The starting design is a nanobody modelled against a putative RNase H-like HicB family nuclease from Flavobacterium sp. 102. Its CDR1 and CDR2 loops lie along strands of the target, while CDR3 and part of the framework meet a helical surface. All structures and binding outcomes described here are computed rather than measured.

Target sequence: MEKSNLKVIIEKTENGFSAYSKDYAGIYTAADNLRELKESIAEVIQHQVDFLIETNEPKKAKDLQNSEIVYVFDFKQFFSHYPVLNKSEFAKYAGISPSMFKQYTASKPVYISEDRVLKIQKGLHKLADDLRKVQFA

Starting nanobody: QVQLVESGGGLVRTGGSLRLSCAASGSVSRHYAIKWYRQAPGLQREWIATIGFGNFAQYASSVEGRFTGSRENEETVYLYLNNLEPEDTAVYYCEVYINKEKRSYWGQGTQVTVSS

Folding the sequences together gives this model.
């Protein structure tokens, strides 16, 4: 059986993340963190499947139900929330190749492995901890 | 309990414009989207727009370029209907799905009638 991919785009919101699909109408959710977001998107997908059945589109419902989710991140949009960060210097700080990081923050959302996402998170947290240690008096 | 109220429908001439609103009240989760649907006589209900946060908006191809949605605040969403045609005549509904309740809430609908 051939499975199709459901591309789910993740964006930063003020207080967390949102996810949406361009492939299927009505797939949108938000949450405080990525774990909750992934759980919520699974629930919203099931809701959309049920809606497609109720509105007599069972082929679309089956295709959606059988899709595998592929998450892509809009890191350009993410880092637009933090303009104080120099992208290439942050990449070096986080142990990420500046040229690869440039690809992550290009104009379109890209697939990034979980290991790479966690590395970015680790870098952000390390910076936050270092900044918290600063005392002038 | 969530309650949704649509308003702003009415009679308009071909080429005219209307602004619909959807006001949500009650126990709405902080992370919800308002979806707009319409149903013309004798037809299935049709999704036309999803309005999220951060200026997120998504449109059906049948209305893209003519309809524009925006969020006024956490409770109120607008849908601007421009360049209306007789085929846009329908009852327009807003809907929110509450994940934790696994339940949809719908408004009562607002009638849009486009005359030639």
């Amino acid at each position: 059986m051939e499975k199709s991919n459901l591309k789910v785009i993740i964006e930063k919101t003020e207080n967390g993340f949102s996810a949406y699909s361009k492939d299927y109408a009505g797939i949108y959710t938000a949450a405080d963190n990525l774990r909750e977001l992934k759980e919520s998107i699974a629930e919203v997908i099931q809701h959309q499947v049920d809606f497609l059945i109720e509105t007599n589109e069972p082929k679309k419902a089956k295709d959606l139900q059988n899709s595998e989710i592929v998450y892509v991140f809009d890191f350009k949009q993410f880092f637009s929330h933090y303009p104080v960060l120099n992208k290439s210097e942050f990449a070096k700080y986080a142990g990420i190749s500046p040229s690869m990081f440039k690809q992550y923050t290009a104009s379109k959302p890209v697939y990034i492995s979980e290991d790479r996402v966690l590395k970015i998170q680790k870098g952000l947290h390390k910076l936050a901890d270092d900044l918290r240690k600063v005392q002038f008096a | 309990q969530v309650q949704l109220v649509e308003s702003g429908g009415g009679l308009v001439r071909t080429g005219g414009s209307l602004r619909l609103s959807c006001a949500a009240s009650g126990s709405v989760s902080r992370h919800y989207a308002i979806k707009w649907y319409r149903q013309a006589p004798g037809l299935q209900r049709e999704w036309i727009a999803t309005i999220g946060f951060g200026n997120f908006a998504q449109y059906a191809s049948s209305v893209e370029g003519r309809f524009t949605g925006s969020r006024e605040n956490e409770e109120t969403v607008y849908l601007y209907l421009n360049n209306l045609e007789p085929e846009d005549t329908a009852v327009y509904y807003c809907e929110v799905y509450i994940n934790k309740e696994k339940r949809s809430y719908w408004g009562q609908g607002t009638q849009v009638t486009v005359s030639s």

Residues are numbered sequentially along each chain, without an antibody numbering scheme. The binder's Ala33, Thr50 and Phe56 gather around the target's Tyr28, and its Glu95, Tyr97 and Ser104 meet the target's His47. Nearby, the binder's Arg30 forms a salt bridge with target Asp32. This design is the first running best, against which a variant is judged.

The first variant puts lysine in place of Gly52 in the binder's CDR2, and the predicted loss is large. The glycine only grazes the target's Tyr28, and with lysine the complex can no longer be modelled reliably. A long, charged side chain probably finds no room where the loop runs so close to the target.

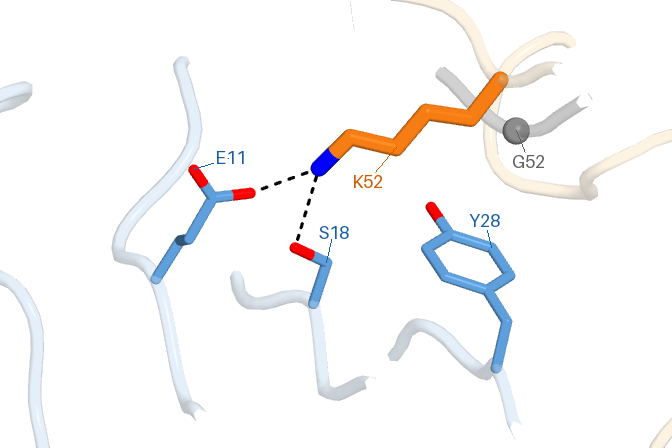
Lysine in place of Gly52 near target Glu11, Ser18 and Tyr28, with the old residue gray, the new one orange and the target's residues blue. Only one of the repeated predictions is pictured each time, with dashes for its possible hydrogen bonds; the text goes by what most predictions agree on, which may be fewer bonds.

With tryptophan in place of the binder's Phe56, predicted affinity is essentially unchanged. Either ring rests against the target's Tyr20 and Tyr28, so this aromatic patch seems to accept a larger partner. Elsewhere, binder Trp106 loses contact with target Phe51. Phenylalanine stays.

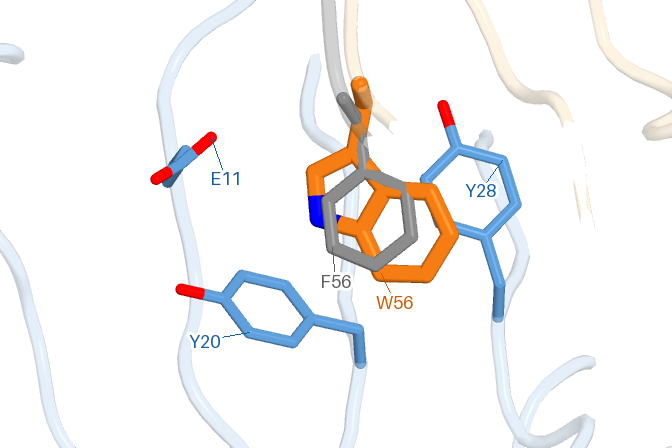
Tryptophan in place of Phe56, beside target Glu11, Tyr20 and Tyr28.

Aspartate in place of the binder's Gly54 makes the modelled interaction stronger. The glycine has no lasting contact, whereas aspartate lies against the target's Thr13 and hydrogen-bonds to the backbone of Glu14. These additions apparently outweigh the repulsion expected from Glu14's own negative charge. Asp54 enters the running best.

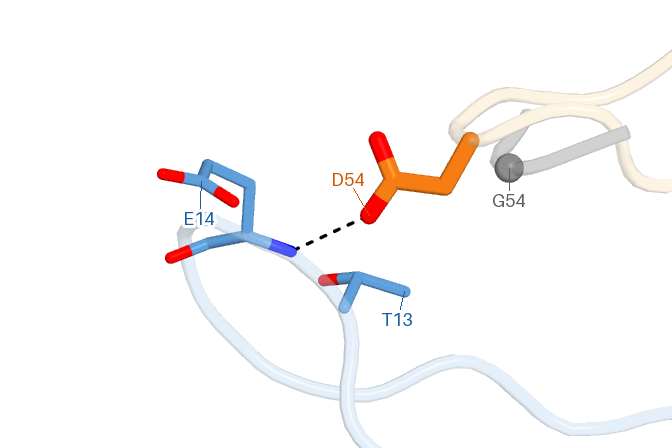
Aspartate in place of Gly54, beside target Thr13 and Glu14.

A variant with alanine in place of the binder's Phe56 is predicted to bind far more weakly. The ring that covered target Tyr20 and Tyr28 is gone, and no dependable binding arrangement emerges. A methyl group is presumably too small to bridge the tyrosines.

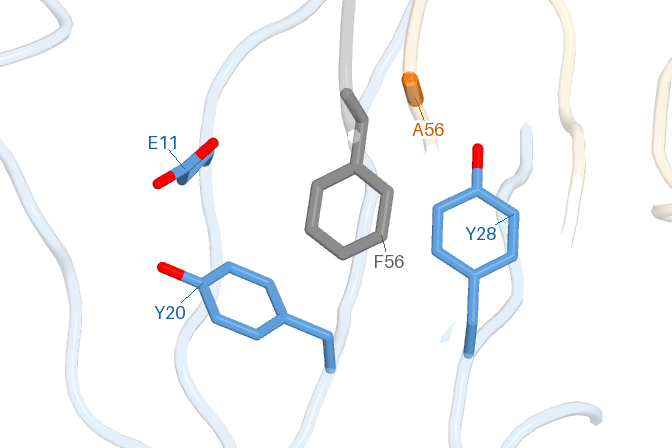
Alanine in place of Phe56, with target Glu11, Tyr20 and Tyr28.

Predicted affinity falls with serine in place of Glu95 in the binder's CDR3. Glutamate hydrogen-bonds to the target's His47, but serine, probably too short to reach, makes no steady contact. The bond from binder Asp54 to the backbone of target Glu14 also disappears, so the cost may not be purely local. Glu95 is kept.

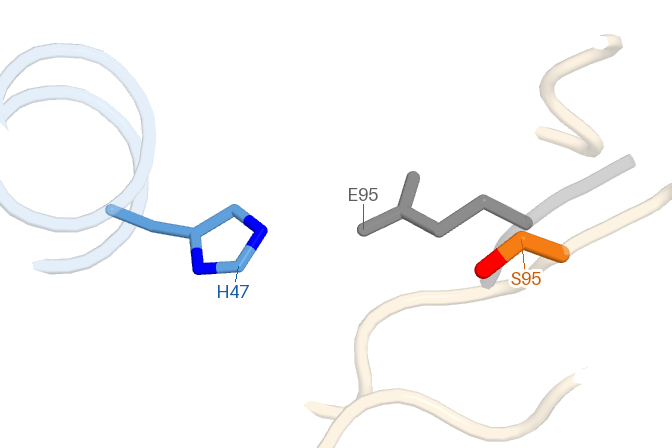
Serine in place of Glu95, near target His47.

Lysine in place of Ala33 in the binder's CDR1 has a strongly negative predicted effect. Alanine sits against the target's Tyr28, while the lysine variant cannot be placed on the target with confidence. Burying a positive charge here, close to the binder's own Lys35, may be the difficulty.

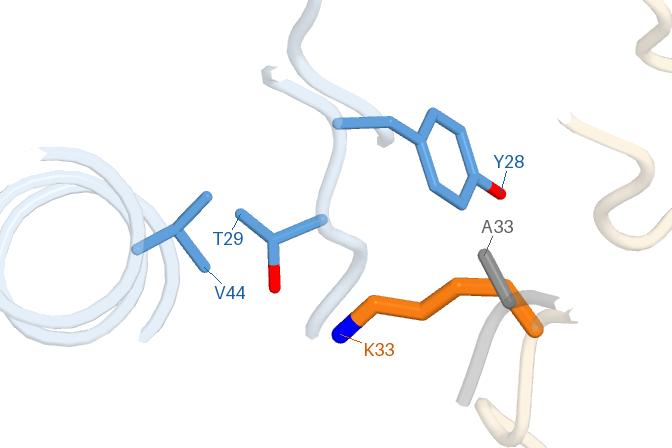
Lysine in place of Ala33, with target Tyr28, Thr29 and Val44.

The next variant combines arginine in place of the binder's Lys35 with asparagine in place of its Asp54, and the modelled interaction gets weaker. Arginine retains lysine's hydrogen bond to the backbone of target Gly26 but no longer nestles against that residue. Asparagine removes the charge repulsion with target Glu14, yet loses the backbone bond and only brushes target Lys12 and Thr13. Either mutation could be responsible, and neither is kept.

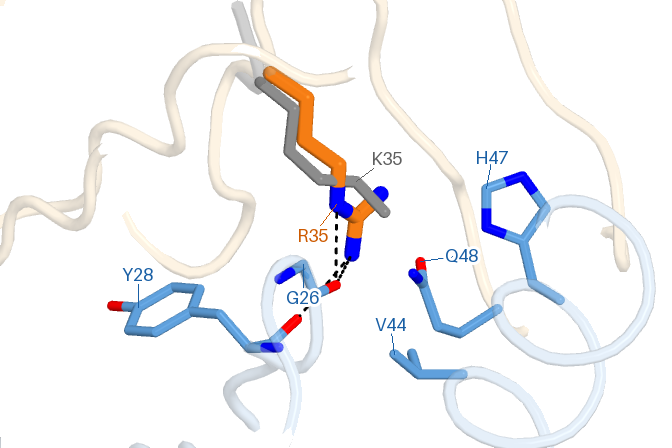
Arginine in place of Lys35, with target Gly26, Tyr28, Val44, His47 and Gln48.

Asparagine in place of the binder's Phe56 brings a large predicted loss. As with alanine, contact with target Tyr20 and Tyr28 gives way to an uncertain complex. Of the residues tried here, only phenylalanine and tryptophan hold the interface together, suggesting a need for a broad aromatic face.

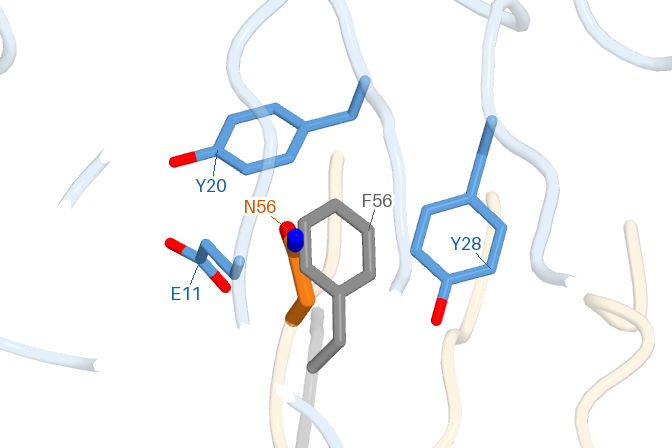
Asparagine in place of Phe56, near target Glu11, Tyr20 and Tyr28.

Leucine in place of the binder's Tyr32, together with proline in place of its Asn99, gives a predicted gain. Position 32 has no steady target contact before or after. At position 99, a hydrogen bond to the target's Ser40 is exchanged for close contact with Ser40 and Glu43 on the helix. Proline may also stiffen CDR3, and leucine may affect the shape of CDR1, but their contributions cannot be separated. Both are carried forward.

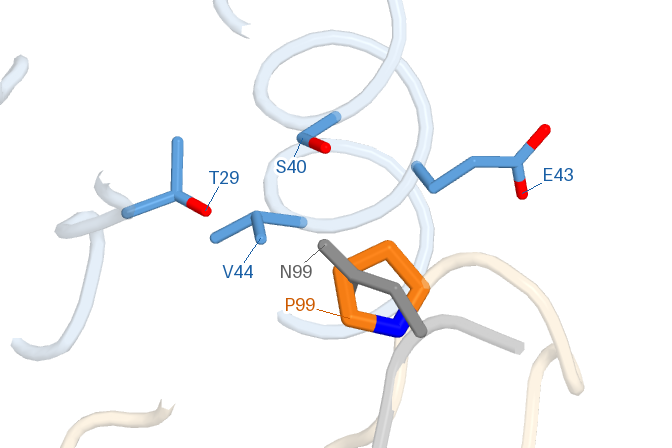
Proline in place of Asn99, with target Thr29, Ser40, Glu43 and Val44.

With valine in place of Phe53 in CDR2, the nanobody is predicted to bind more tightly. In the running best, phenylalanine makes only glancing contact with the target's Tyr28. Valine fits against target Thr13, and its backbone hydrogen-bonds to Tyr28. The binder's Arg30 and His31 also gain contact with target Asn15, and His31 bonds to the backbone of target Asp32. The smaller side chain plausibly lets both loops settle closer, and Val53 joins the running best.

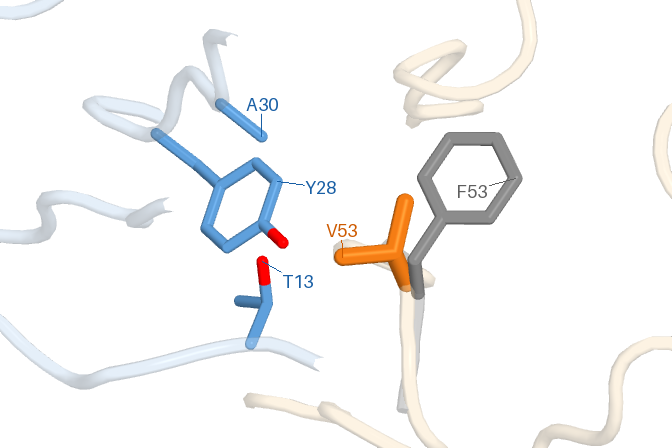
Valine in place of Phe53, among target Thr13, Tyr28 and Ala30.

Phenylalanine in place of the binder's Tyr97, paired with isoleucine in place of its Lys102, leaves predicted affinity about level. The ring at 97 still covers target Glu43, Val44 and His47 without its hydroxyl. Isoleucine touches Glu43 but cannot form lysine's salt bridge, and binder Pro99 loses its contact with Glu43. The hydroxyl and salt bridge seem dispensable, although opposing effects could be cancelling. The pair is not adopted.

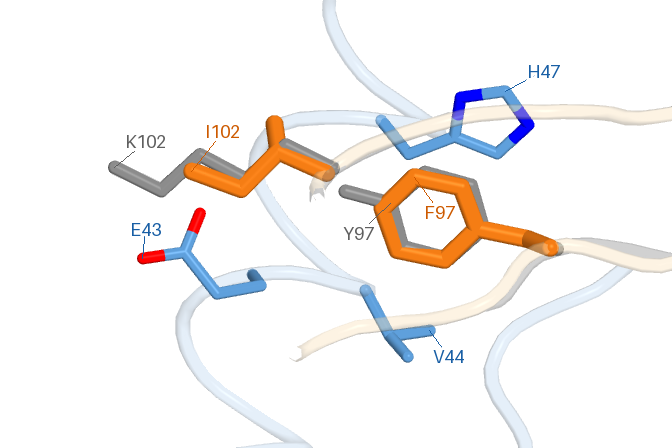
Phenylalanine in place of Tyr97 and isoleucine in place of Lys102, with target Glu43, Val44 and His47.

The predicted effect of asparagine in place of the binder's Ser104 is neutral. Serine hydrogen-bonds to the target's His47, whereas asparagine simply leans against it. That bond appears replaceable, and the running best stands.

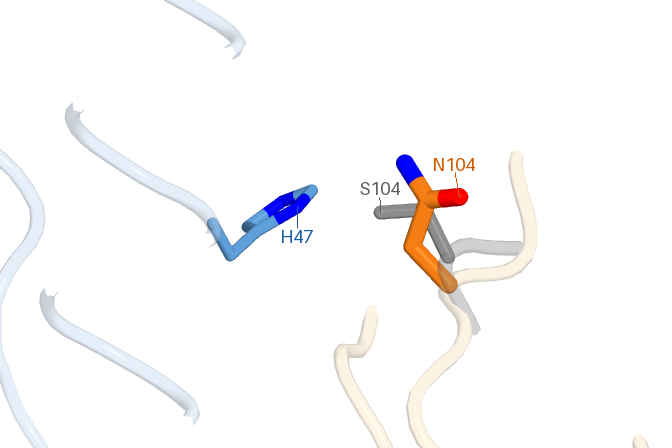
Asparagine in place of Ser104, beside target His47.

Threonine in place of the binder's Arg30 brings neither a predicted gain nor a loss. The salt bridge to target Asp32 vanishes, and contact with target Asn15 becomes marginal. A likely explanation is that the ion pair competes with water and contributes little overall. Arginine remains.

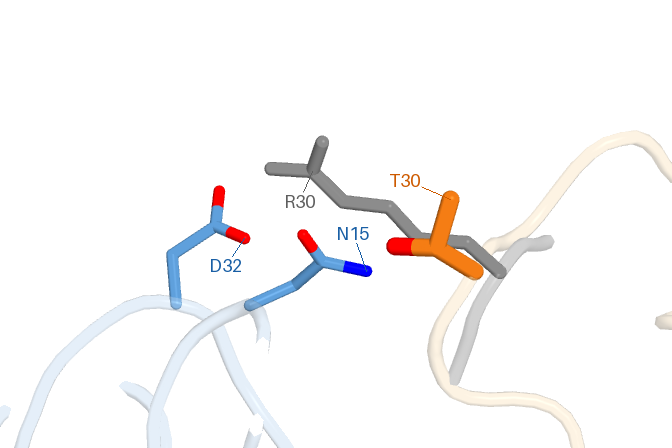
Threonine in place of Arg30, near target Asn15 and Asp32.

With tryptophan in place of the binder's Ala33 and glutamine in place of its Lys35, the modelled interaction is about as strong as before. Tryptophan keeps the contact with target Tyr28 and extends to Thr29, while glutamine reproduces lysine's fit and backbone bond at target Gly26. Binder Val53 gains contact with target Ala30, and binder Asp54 sits less closely against target Glu14. Position 33 can therefore take bulk, at least alongside Gln35, which suggests that size alone does not explain the earlier lysine result. Neither mutation is carried forward.

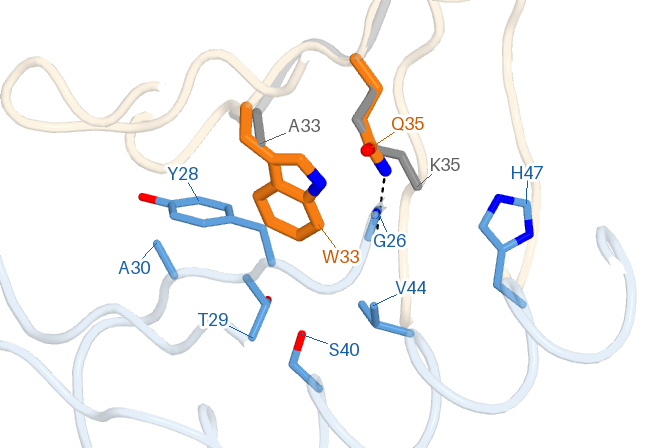
Tryptophan in place of Ala33 and glutamine in place of Lys35, with target Gly26, Tyr28, Thr29, Ala30, Ser40, Val44 and His47.

Predicted affinity holds steady with lysine in place of the binder's Arg30. Lysine preserves both the contact with target Asn15 and the salt bridge to Asp32. Since threonine does about as well, the position looks permissive. Arg30 stays.

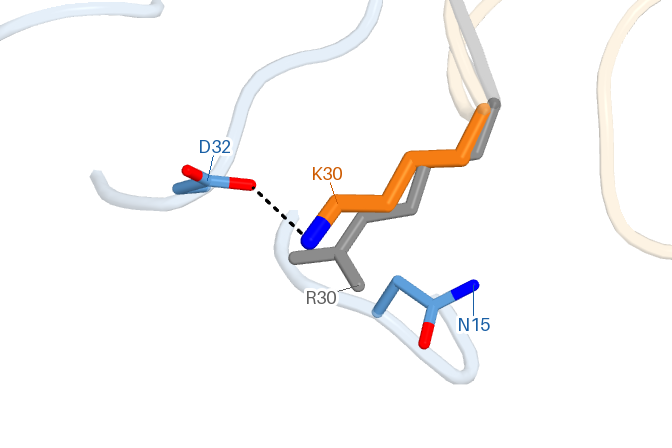
Lysine in place of Arg30, beside target Asn15 and Asp32.

Threonine in place of the binder's Ser104 makes no appreciable predicted difference. It keeps the hydrogen bond to target His47 and adds some packing against it, evidently too little to matter. Serine is retained.

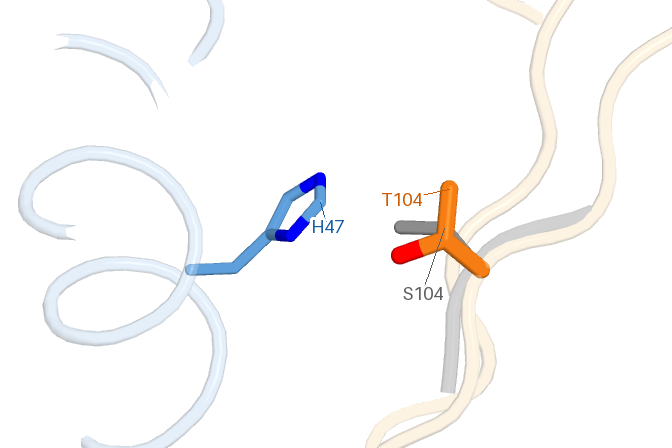
Threonine in place of Ser104, next to target His47.

The best design overall is the variant that introduced Val53, which also carries Leu32, Asp54 and Pro99. It is predicted to bind far more tightly than the start, and its interface is modelled with confidence.

Final nanobody: QVQLVESGGGLVRTGGSLRLSCAASGSVSRHLAIKWYRQAPGLQREWIATIGVDNFAQYASSVEGRFTGSRENEETVYLYLNNLEPEDTAVYYCEVYIPKEKRSYWGQGTQVTVSS

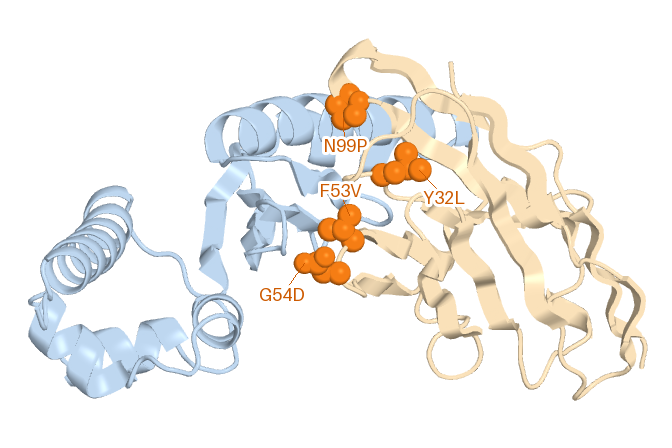
The final complex, with the target pale blue, the binder pale orange and side chains that differ from the start as orange spheres.

Against this target, the predictions favor an interface built around its Tyr20, Tyr28 and His47. The binder is best served by an aromatic ring at 56 spanning the tyrosines, glycine at 52, compact valine at 53 and aspartate at 54 reaching the backbone of target Glu14. On the helix, they favor keeping binder Glu95 for target His47 and a ring at 97, with Pro99 supported only in combination with Leu32. Binder position 35 holds the backbone of target Gly26 with lysine, or with glutamine alongside Trp33. Positions 30 and 104 tolerate the substitutions tried without a predicted benefit. The changes to avoid, by these predictions, are lysine at 33 or 52, a small or polar non-aromatic residue at 56, serine at 95, and Arg35 combined with Asn54.